Researcher: The surface this nanobody covers is mostly loops and short helices, mixing aspartates with hydrophobic side chains. It belongs to a DUF5004 domain-containing protein from a Saprospiraceae bacterium.

The target is: MLLSCEDDISIPDGALQEQIVDLQGSWKVQQVILNGQDVTPLFDFGDIKLTLQMDQGPSDFQIETGDAPFPILTSGTWKYDDPVYPQSISFLSAQNERSVLLAEAPISGNTTFKISFSLGCEDNTYTYIFEKE

The starting binder is: QVQLVESGGGLVQAGGSLRLSCAASGFTFSRRTMRWYRQAPGKEREWVAAITGRRGRIYYADSVKGRFTISRDNAKNTVYLQMNSLKPEDTAVYYCNVPIFLGAMDYEEYWGQGTQVTVSA

Backbone model:
Amino acid sequence: MLLSCEDDISIPDGALQEQIVDLQGSWKVQQVILNGQDVTPLFDFGDIKLTLQMDQGPSDFQIETGDAPFPILTSGTWKYDDPVYPQSISFLSAQNERSVLLAEAPISGNTTFKISFSLGCEDNTYTYIFEKE
Amino acid sequence: QVQLVESGGGLVQAGGSLRLSCAASGFTFSRRTMRWYRQAPGKEREWVAAITGRRGRIYYADSVKGRFTISRDNAKNTVYLQMNSLKPEDTAVYYCNVPIFLGAMDYEEYWGQGTQVTVSA
Repeated sequence: MLLSCEDDISIPDGALQEQIVDLQGSWKVQQVILNGQDVTPLFDFGDIKLTLQMDQGPSDFQIETGDAPFPILTSGTWKYDDPVYPQSISFLSAQNERSVLLAEAPISGNTTFKISFSLGCEDNTYTYIFEKE
Repeated sequence: QVQLVESGGGLVQAGGSLRLSCAASGFTFSRRTMRWYRQAPGKEREWVAAITGRRGRIYYADSVKGRFTISRDNAKNTVYLQMNSLKPEDTAVYYCNVPIFLGAMDYEEYWGQGTQVTVSA
């Protein structure tokens, strides 16, 4: 006796992929917070421009920093840790990889997003607040 | 060698004015953010004002906004702090500061020796 089909319903493969968070755009730093303190005046952070590209998911990024601190200096590719529910993104350029937290859950279509990372033994936590150009 | 030299401090009565200068050398001045800090006796050093290099953006601490004006002269490699309507609580050693960006998150900060400002009641 052959087994009958037990699966009555199939879900189209594309349904879940339509929920990938879309951060495509050109982003400029509006504000930088260090350990809860607004440190935007310490450098010309407004010179930082981050361009994120999407091609059925994260693809290339471009970075221009001028003379302001940013954890990655050179352009490359980027990725989410989880494209549906991202908590971090990684920048990969040449032989370097740098991961930063998404300080707030990103929403497709928003004009702002925030990244956060810590440096040094003192856990100096930076938050960069980007605004879409 | 990076060098910052402040001048223009002194004794002034409340309500008076002073203009501080910071002469800079040993780096590309026009591209660097220049900052003023102050330190009152028994207190931590606090930020006062900043002027950025490329775009010339200007920022002030709330305690001095409207009374102090920061400016720069790139031809003379000098940053200024015009201090008007001085109060006794403005009494401090004033320091010029420059962060020299080295790449990524690396930078070095340089400080002048400071200039004393004393505001009498």

Modeller: All structures and binding effects here are computed predictions, not laboratory measurements. Numbering is sequential along each chain, without an antibody scheme, and replacements are always in the binder.

Researcher: What do Thr52→Met and Met105→Val do?

Modeller: Thr52 in CDR2 hydrogen-bonds to target Asp44. Met105 in CDR3 lies in a hydrophobic patch of target Pro69, Phe70, Pro71, Phe117, Leu119 and Tyr126. The pair scores far below the start, which remains the working design. No reliable pose emerges; valine may be too short for the patch.

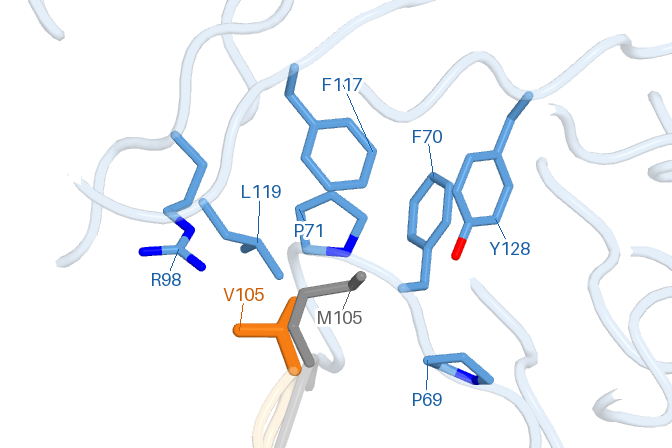
Met105→Val near target Phe70 and Phe117, with the old side chain gray, the new orange and target residues blue. These views use one predicted model apiece and draw its polar contacts as dashes; the text counts only contacts that most of the models share.

Researcher: And Arg54→Tyr with Pro99→Met?

Modeller: Arg54 forms a salt bridge with target Asp47, and Pro99 rests on target Phe43. This step is predicted to be very harmful. The binder's placement becomes uncertain, perhaps through lost charge or loop rigidity.

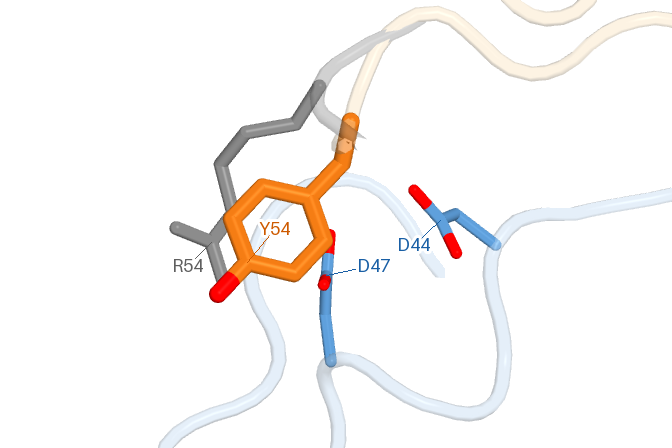
Arg54→Tyr, overlaid on the earlier pose, near target Asp44 and Asp47.

Researcher: What about Arg55→Gln and Pro99→Val?

Modeller: Arg55 pairs with target Asp47, bonds through its backbone to Asp44 and sits near the like-charged Lys28; Pro99 meets target Phe43. The variant scores far below the working design, with no dependable pose. Any relief from repulsion seems outweighed.

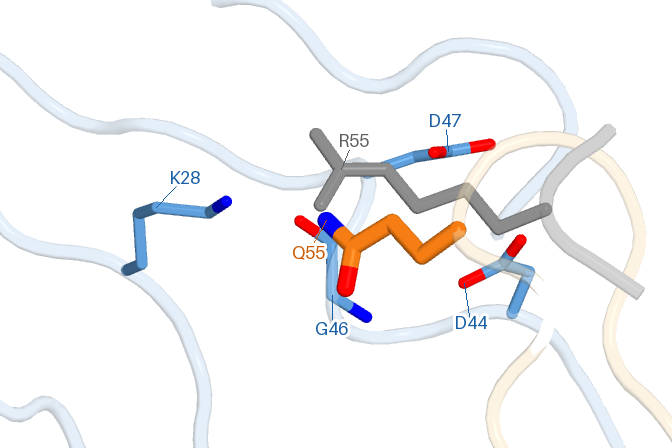
Arg55→Gln near target Lys28, Asp44 and Asp47.

Researcher: Tyr59→Phe with Pro99→Asn?

Modeller: The originals touch target Pro41 and Phe43, respectively. The modelled interface deteriorates, and its geometry is unresolved. Polar asparagine may suit the target's ring poorly.

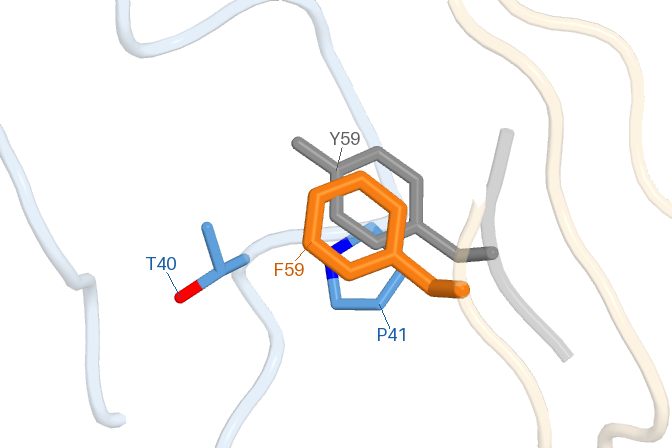
Tyr59→Phe beside target Thr40 and Pro41.

Researcher: How do Arg31→Phe and Gly103→Ala fare?

Modeller: Arg31 in CDR1 grazes target Asp67, while Gly103 has no consistent partner. The pair is predicted to be very harmful and leaves no trustworthy pose. Those sparse contacts don't explain why.

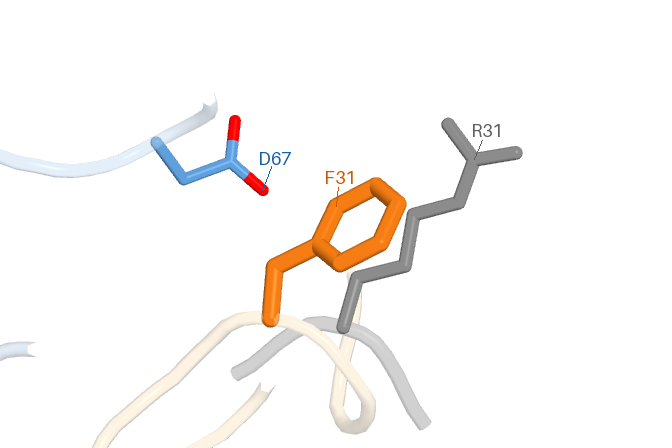
Arg31→Phe beside target Asp67.

Researcher: And Ala104→Phe with Met105→Thr?

Modeller: Ala104 touches target Leu73 and shares a backbone hydrogen bond with target Phe70; Met105 occupies the hydrophobic patch. The modelled interface deteriorates sharply. Without a clear pose, crowding at 104 and lost packing at 105 are only possibilities.

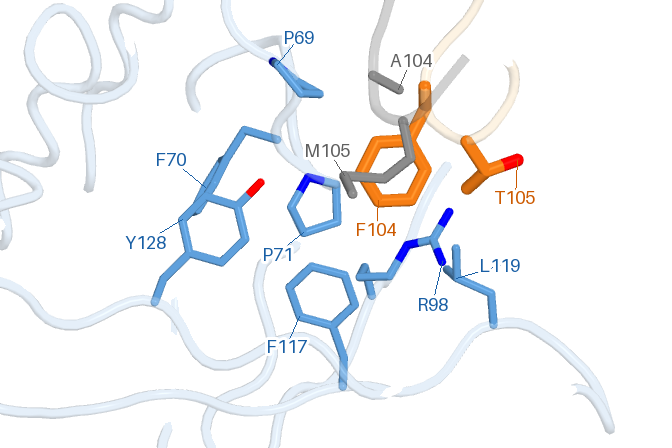
Ala104→Phe and Met105→Thr near target Pro69, Phe70 and Pro71.

Researcher: What follows from Pro99→Met and Gly103→Phe?

Modeller: Pro99 contacts target Phe43, and Gly103 lacks a steady contact. This scores far below the working design and cannot be placed reliably. Proline and glycine have unusual backbone preferences, so CDR3 may lose its shape.

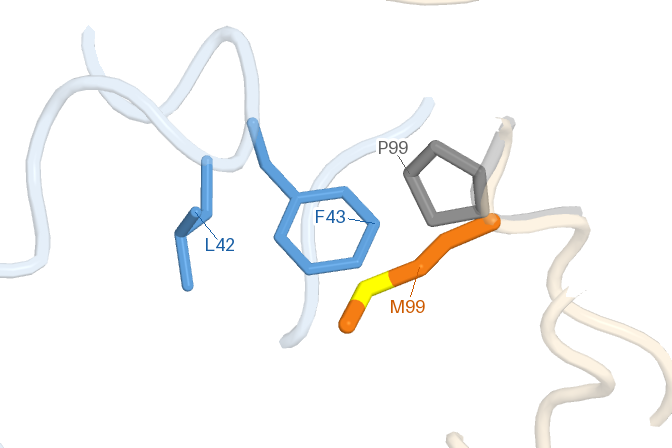
Pro99→Met, overlaid on the earlier pose, near target Leu42 and Phe43.

Researcher: Arg35→Tyr with Tyr59→Trp?

Modeller: Arg35 lies against target Leu42 and hydrogen-bonds to its backbone, while Tyr59 covers target Pro41. The step is predicted to be very harmful. No pose is convincing; the larger ring at 59 may crowd the site, or tyrosine may miss arginine's bond.

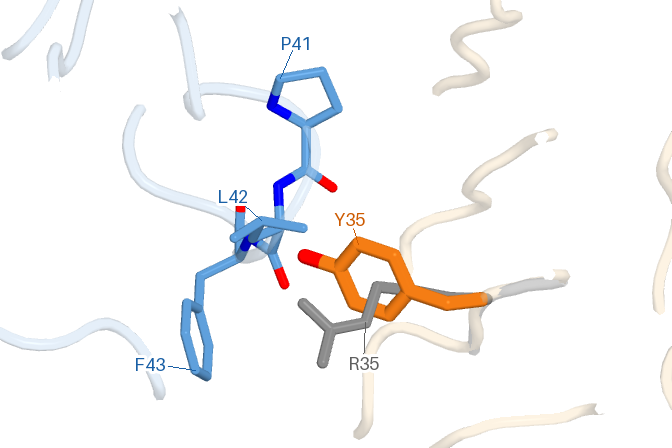
Arg35→Tyr, overlaid on the earlier pose, near target Pro41 and Leu42.

Researcher: What about Thr33→Val and Thr52→Ser?

Modeller: Thr33 in CDR1 skims target Pro41 through Asp44, and Thr52 hydrogen-bonds to that aspartate. The pair scores above the working design, and both replacements carry forward. Val33 packs against target Phe43. Ser52 only brushes target Asp44, which gains a bond from the binder's Gly53 backbone. Trading a hydroxyl for a methyl beside an aromatic ring plausibly helps, though neither replacement is isolated.

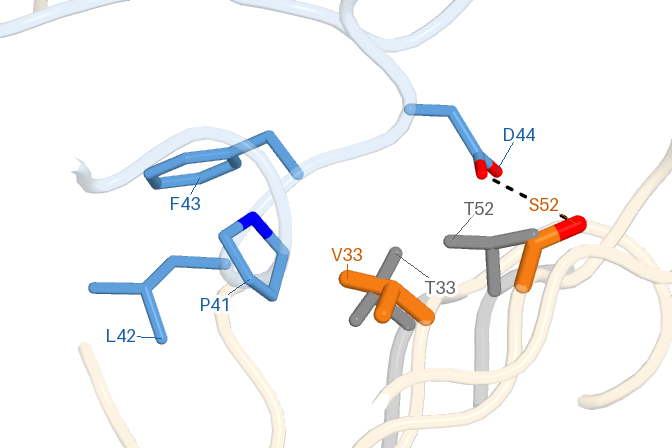
Thr33→Val and Thr52→Ser near target Phe43 and Asp44.

Researcher: And Ala104→Pro with Met105→Leu?

Modeller: Ala104 bonds to the backbone of target Phe70, beside Met105 in the patch. The modelled interface deteriorates greatly, leaving the pose uncertain. Proline lacks an amide hydrogen and restricts the backbone, which could disrupt that pairing.

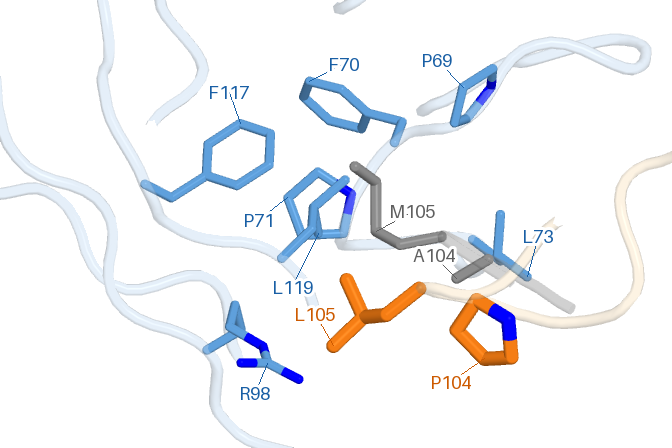
Ala104→Pro and Met105→Leu near target Phe70, Leu73 and Phe117.

Researcher: How about Ser52→Trp and Met105→Phe?

Modeller: Ser52 lightly touches target Asp44, and Met105 covers the patch. The result scores below the working design. Phe105 keeps the same partners, and Trp52 spreads over target Thr40 and Phe43 through Gly46, bonding to the Phe43 backbone. However, binder Arg57 loses salt bridges to target Asp44 and Asp47, which may outweigh the added packing.

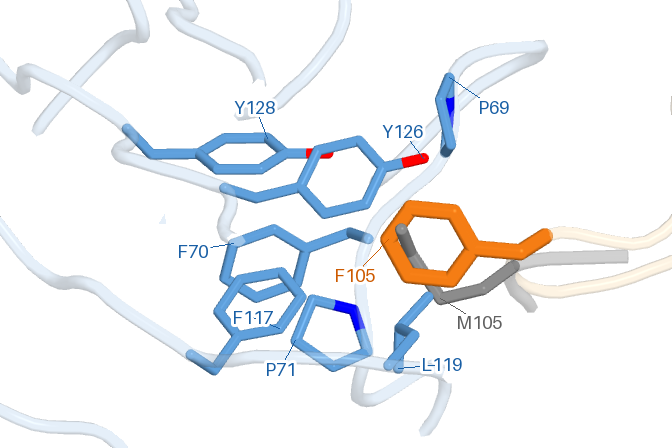
Met105→Phe near target Phe70, Phe117 and Tyr126.

Researcher: Gly53→Leu with Phe101→Arg?

Modeller: Gly53 has its backbone bond to target Asp44; Phe101 lies against target Phe43, Asp67, Ala68 and Pro69. The modelled interface improves greatly, and this becomes the working design. Leu53 makes no lasting contact, but Arg101 hydrogen-bonds to target Thr65 and the backbones of Gly66 and Ala68, and touches Leu73. Binder Tyr107 gains target Pro69, and binder Arg55 no longer sits close to target Lys28. The target loop probably favors hydrogen-bond donors over a bare ring, although Leu53 may contribute.

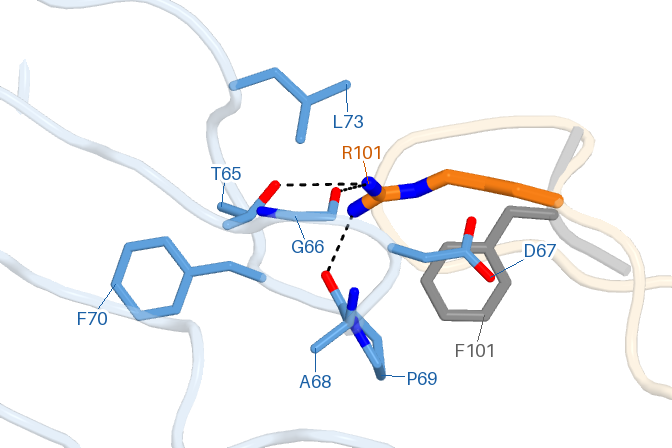
Phe101→Arg near target Thr65, Gly66, Ala68 and Leu73.

Researcher: What do Val33→Ile and Tyr59→Arg do?

Modeller: Val33 contacts target Phe43 and Asp44, and Tyr59 target Pro41. The pair is predicted to be helpful and joins the working design. Ile33 stays on target Phe43. Arg59 keeps the packing on target Pro41, bonds to the Pro41 and Phe43 backbones, and forms a salt bridge with Asp44. Its long, charged side chain seems to suit this partly hydrophobic, partly acidic stretch, though the credit cannot be divided.

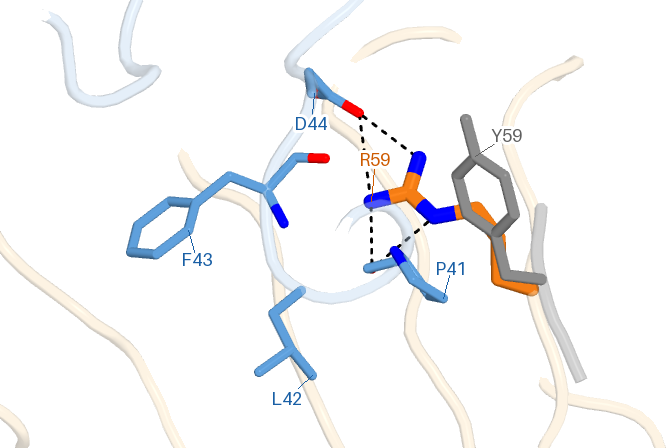
Tyr59→Arg near target Pro41, Phe43 and Asp44.

Researcher: And Arg35→Asn with Ser52→Asn?

Modeller: Arg35 holds the backbone of target Leu42, while Ser52 grazes target Asp44. This scores far below the working design. Asn52 bonds to that aspartate, and binder Arg31 and Arg55 gain salt bridges. But Asn35, probably too short, loses steady contact; binder Arg57 also loses its bridge to target Asp47, and binder Arg59 its bond to target Phe43.

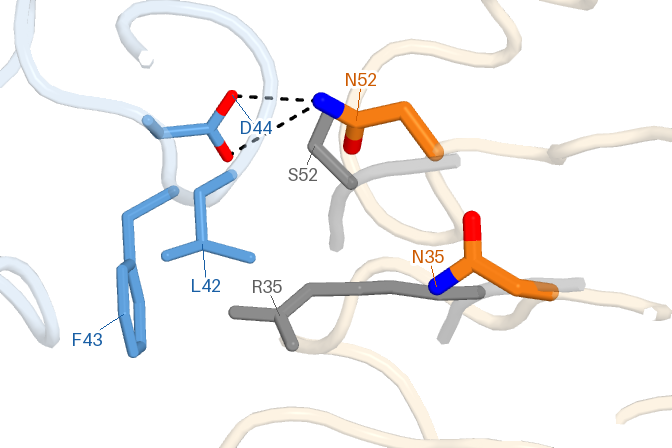
Arg35→Asn and Ser52→Asn near target Leu42 and Asp44.

Researcher: Arg35→Gln with Arg101→Tyr?

Modeller: Both arginines bond to the target's backbone, one at Leu42, the other at Gly66 and Ala68. Replacing them is predicted to be very harmful. No firm pose results, perhaps because neither newcomer matches arginine's reach and multiple donors.

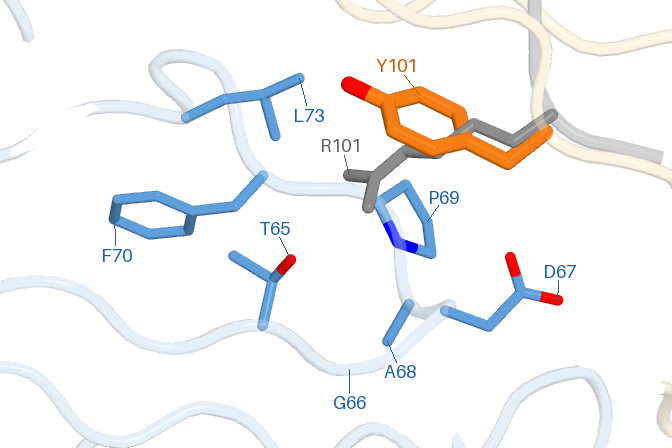
Arg101→Tyr, overlaid on the earlier pose, near target Thr65, Gly66 and Ala68.

Researcher: What about Gly103→Tyr and Tyr107→Ser?

Modeller: Gly103 just reaches target Leu73. Tyr107 rests on target Phe43 and Pro69 and bonds to the Asp67 backbone. The modelled interface deteriorates severely, with no reliable placement. Serine likely forfeits the ring's packing, and losing glycine may strain the loop.

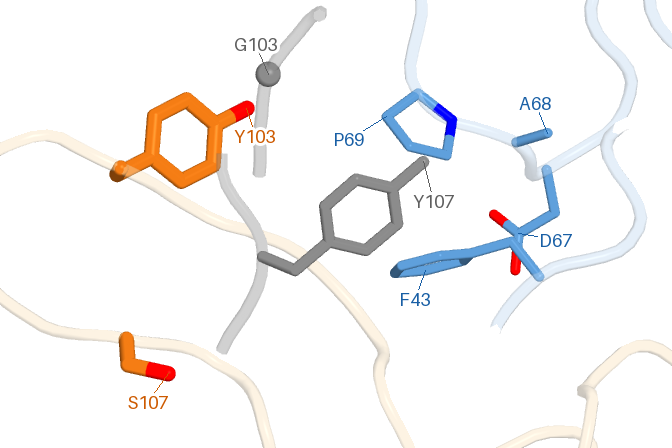
Gly103→Tyr and Tyr107→Ser, overlaid on the earlier pose, near target Phe43, Asp67 and Pro69.

Researcher: How do Ile33→Met and Met105→Trp fare?

Modeller: Ile33 meets target Phe43, and Met105 the patch. The variant scores far below the working design. Met33 adds target Leu42 and Trp105 bonds to target Tyr128, while binder Ala104 loses target Pro71. These contacts don't readily explain the drop, though tryptophan might displace the loop.

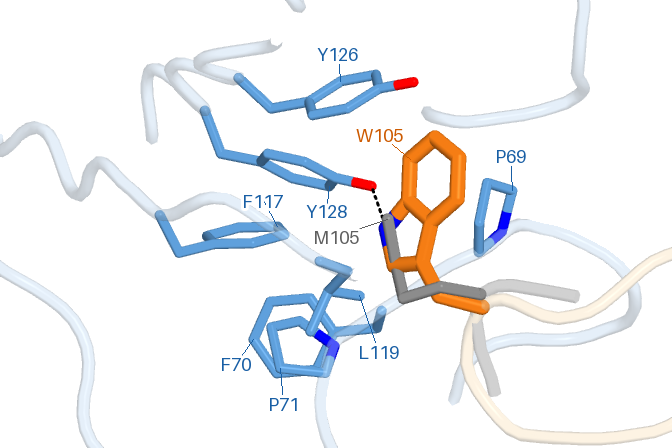
Met105→Trp near target Pro71, Tyr126 and Tyr128.

Researcher: And Arg101→Lys with Met105→Leu?

Modeller: Arg101 bonds to target Thr65, Gly66 and Ala68, and Met105 spans the patch to target Tyr126. This step is predicted to be harmful. Lys101 touches target Asp67 but keeps only the Ala68 bond, Leu105 misses target Tyr126, and binder Ala104 loses target Pro71. Preserving charge and hydrophobicity apparently isn't enough.

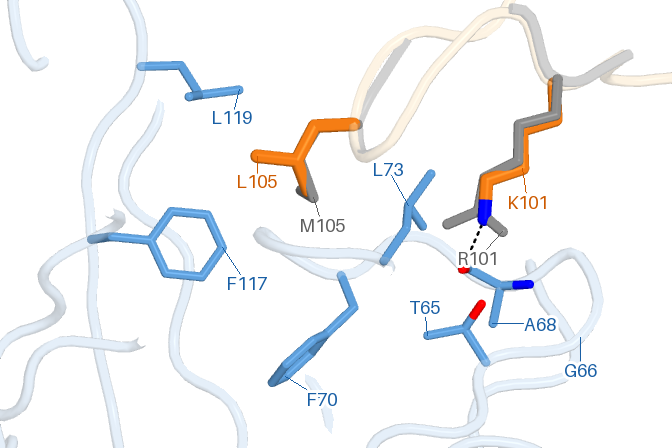
Arg101→Lys and Met105→Leu near target Thr65, Ala68 and Phe117.

Researcher: Which design comes out best overall?

Modeller: The one carrying Thr33→Ile, Thr52→Ser, Gly53→Leu, Tyr59→Arg and Phe101→Arg. It scores far above the start, with a confidently predicted interface.

Its sequence is: QVQLVESGGGLVQAGGSLRLSCAASGFTFSRRIMRWYRQAPGKEREWVAAISLRRGRIRYADSVKGRFTISRDNAKNTVYLQMNSLKPEDTAVYYCNVPIRLGAMDYEEYWGQGTQVTVSA

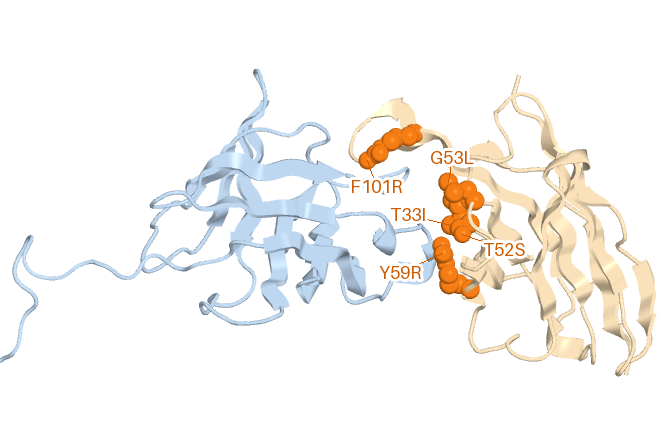
The final complex, with the target pale blue, the binder pale orange and side chains that differ from the start as orange spheres.

Researcher: What does this target want from a binder?

Modeller: The predictions favor arginines facing its acids and exposed backbone. Binder Arg32 pairs with target Asp67, binder Arg54 and Arg57 with target Asp47, and binder Arg59 with target Asp44. The binder's Arg35, Arg59 and Arg101 hydrogen-bond to the target's backbone. They also favor nonpolar packing around target Phe43, from binder Ile33, Pro99 and Tyr107, with framework Trp47 on target Pro41 and Leu42 and a flexible methionine at 105 in the hydrophobic patch.

Because replacements come in pairs, the cautions for single positions are inferences. The predictions favor keeping binder positions 52, 103 and 104 small, and avoiding the loss of Pro99, shorter side chains at 35 or 101, and branched or aromatic ones at 105.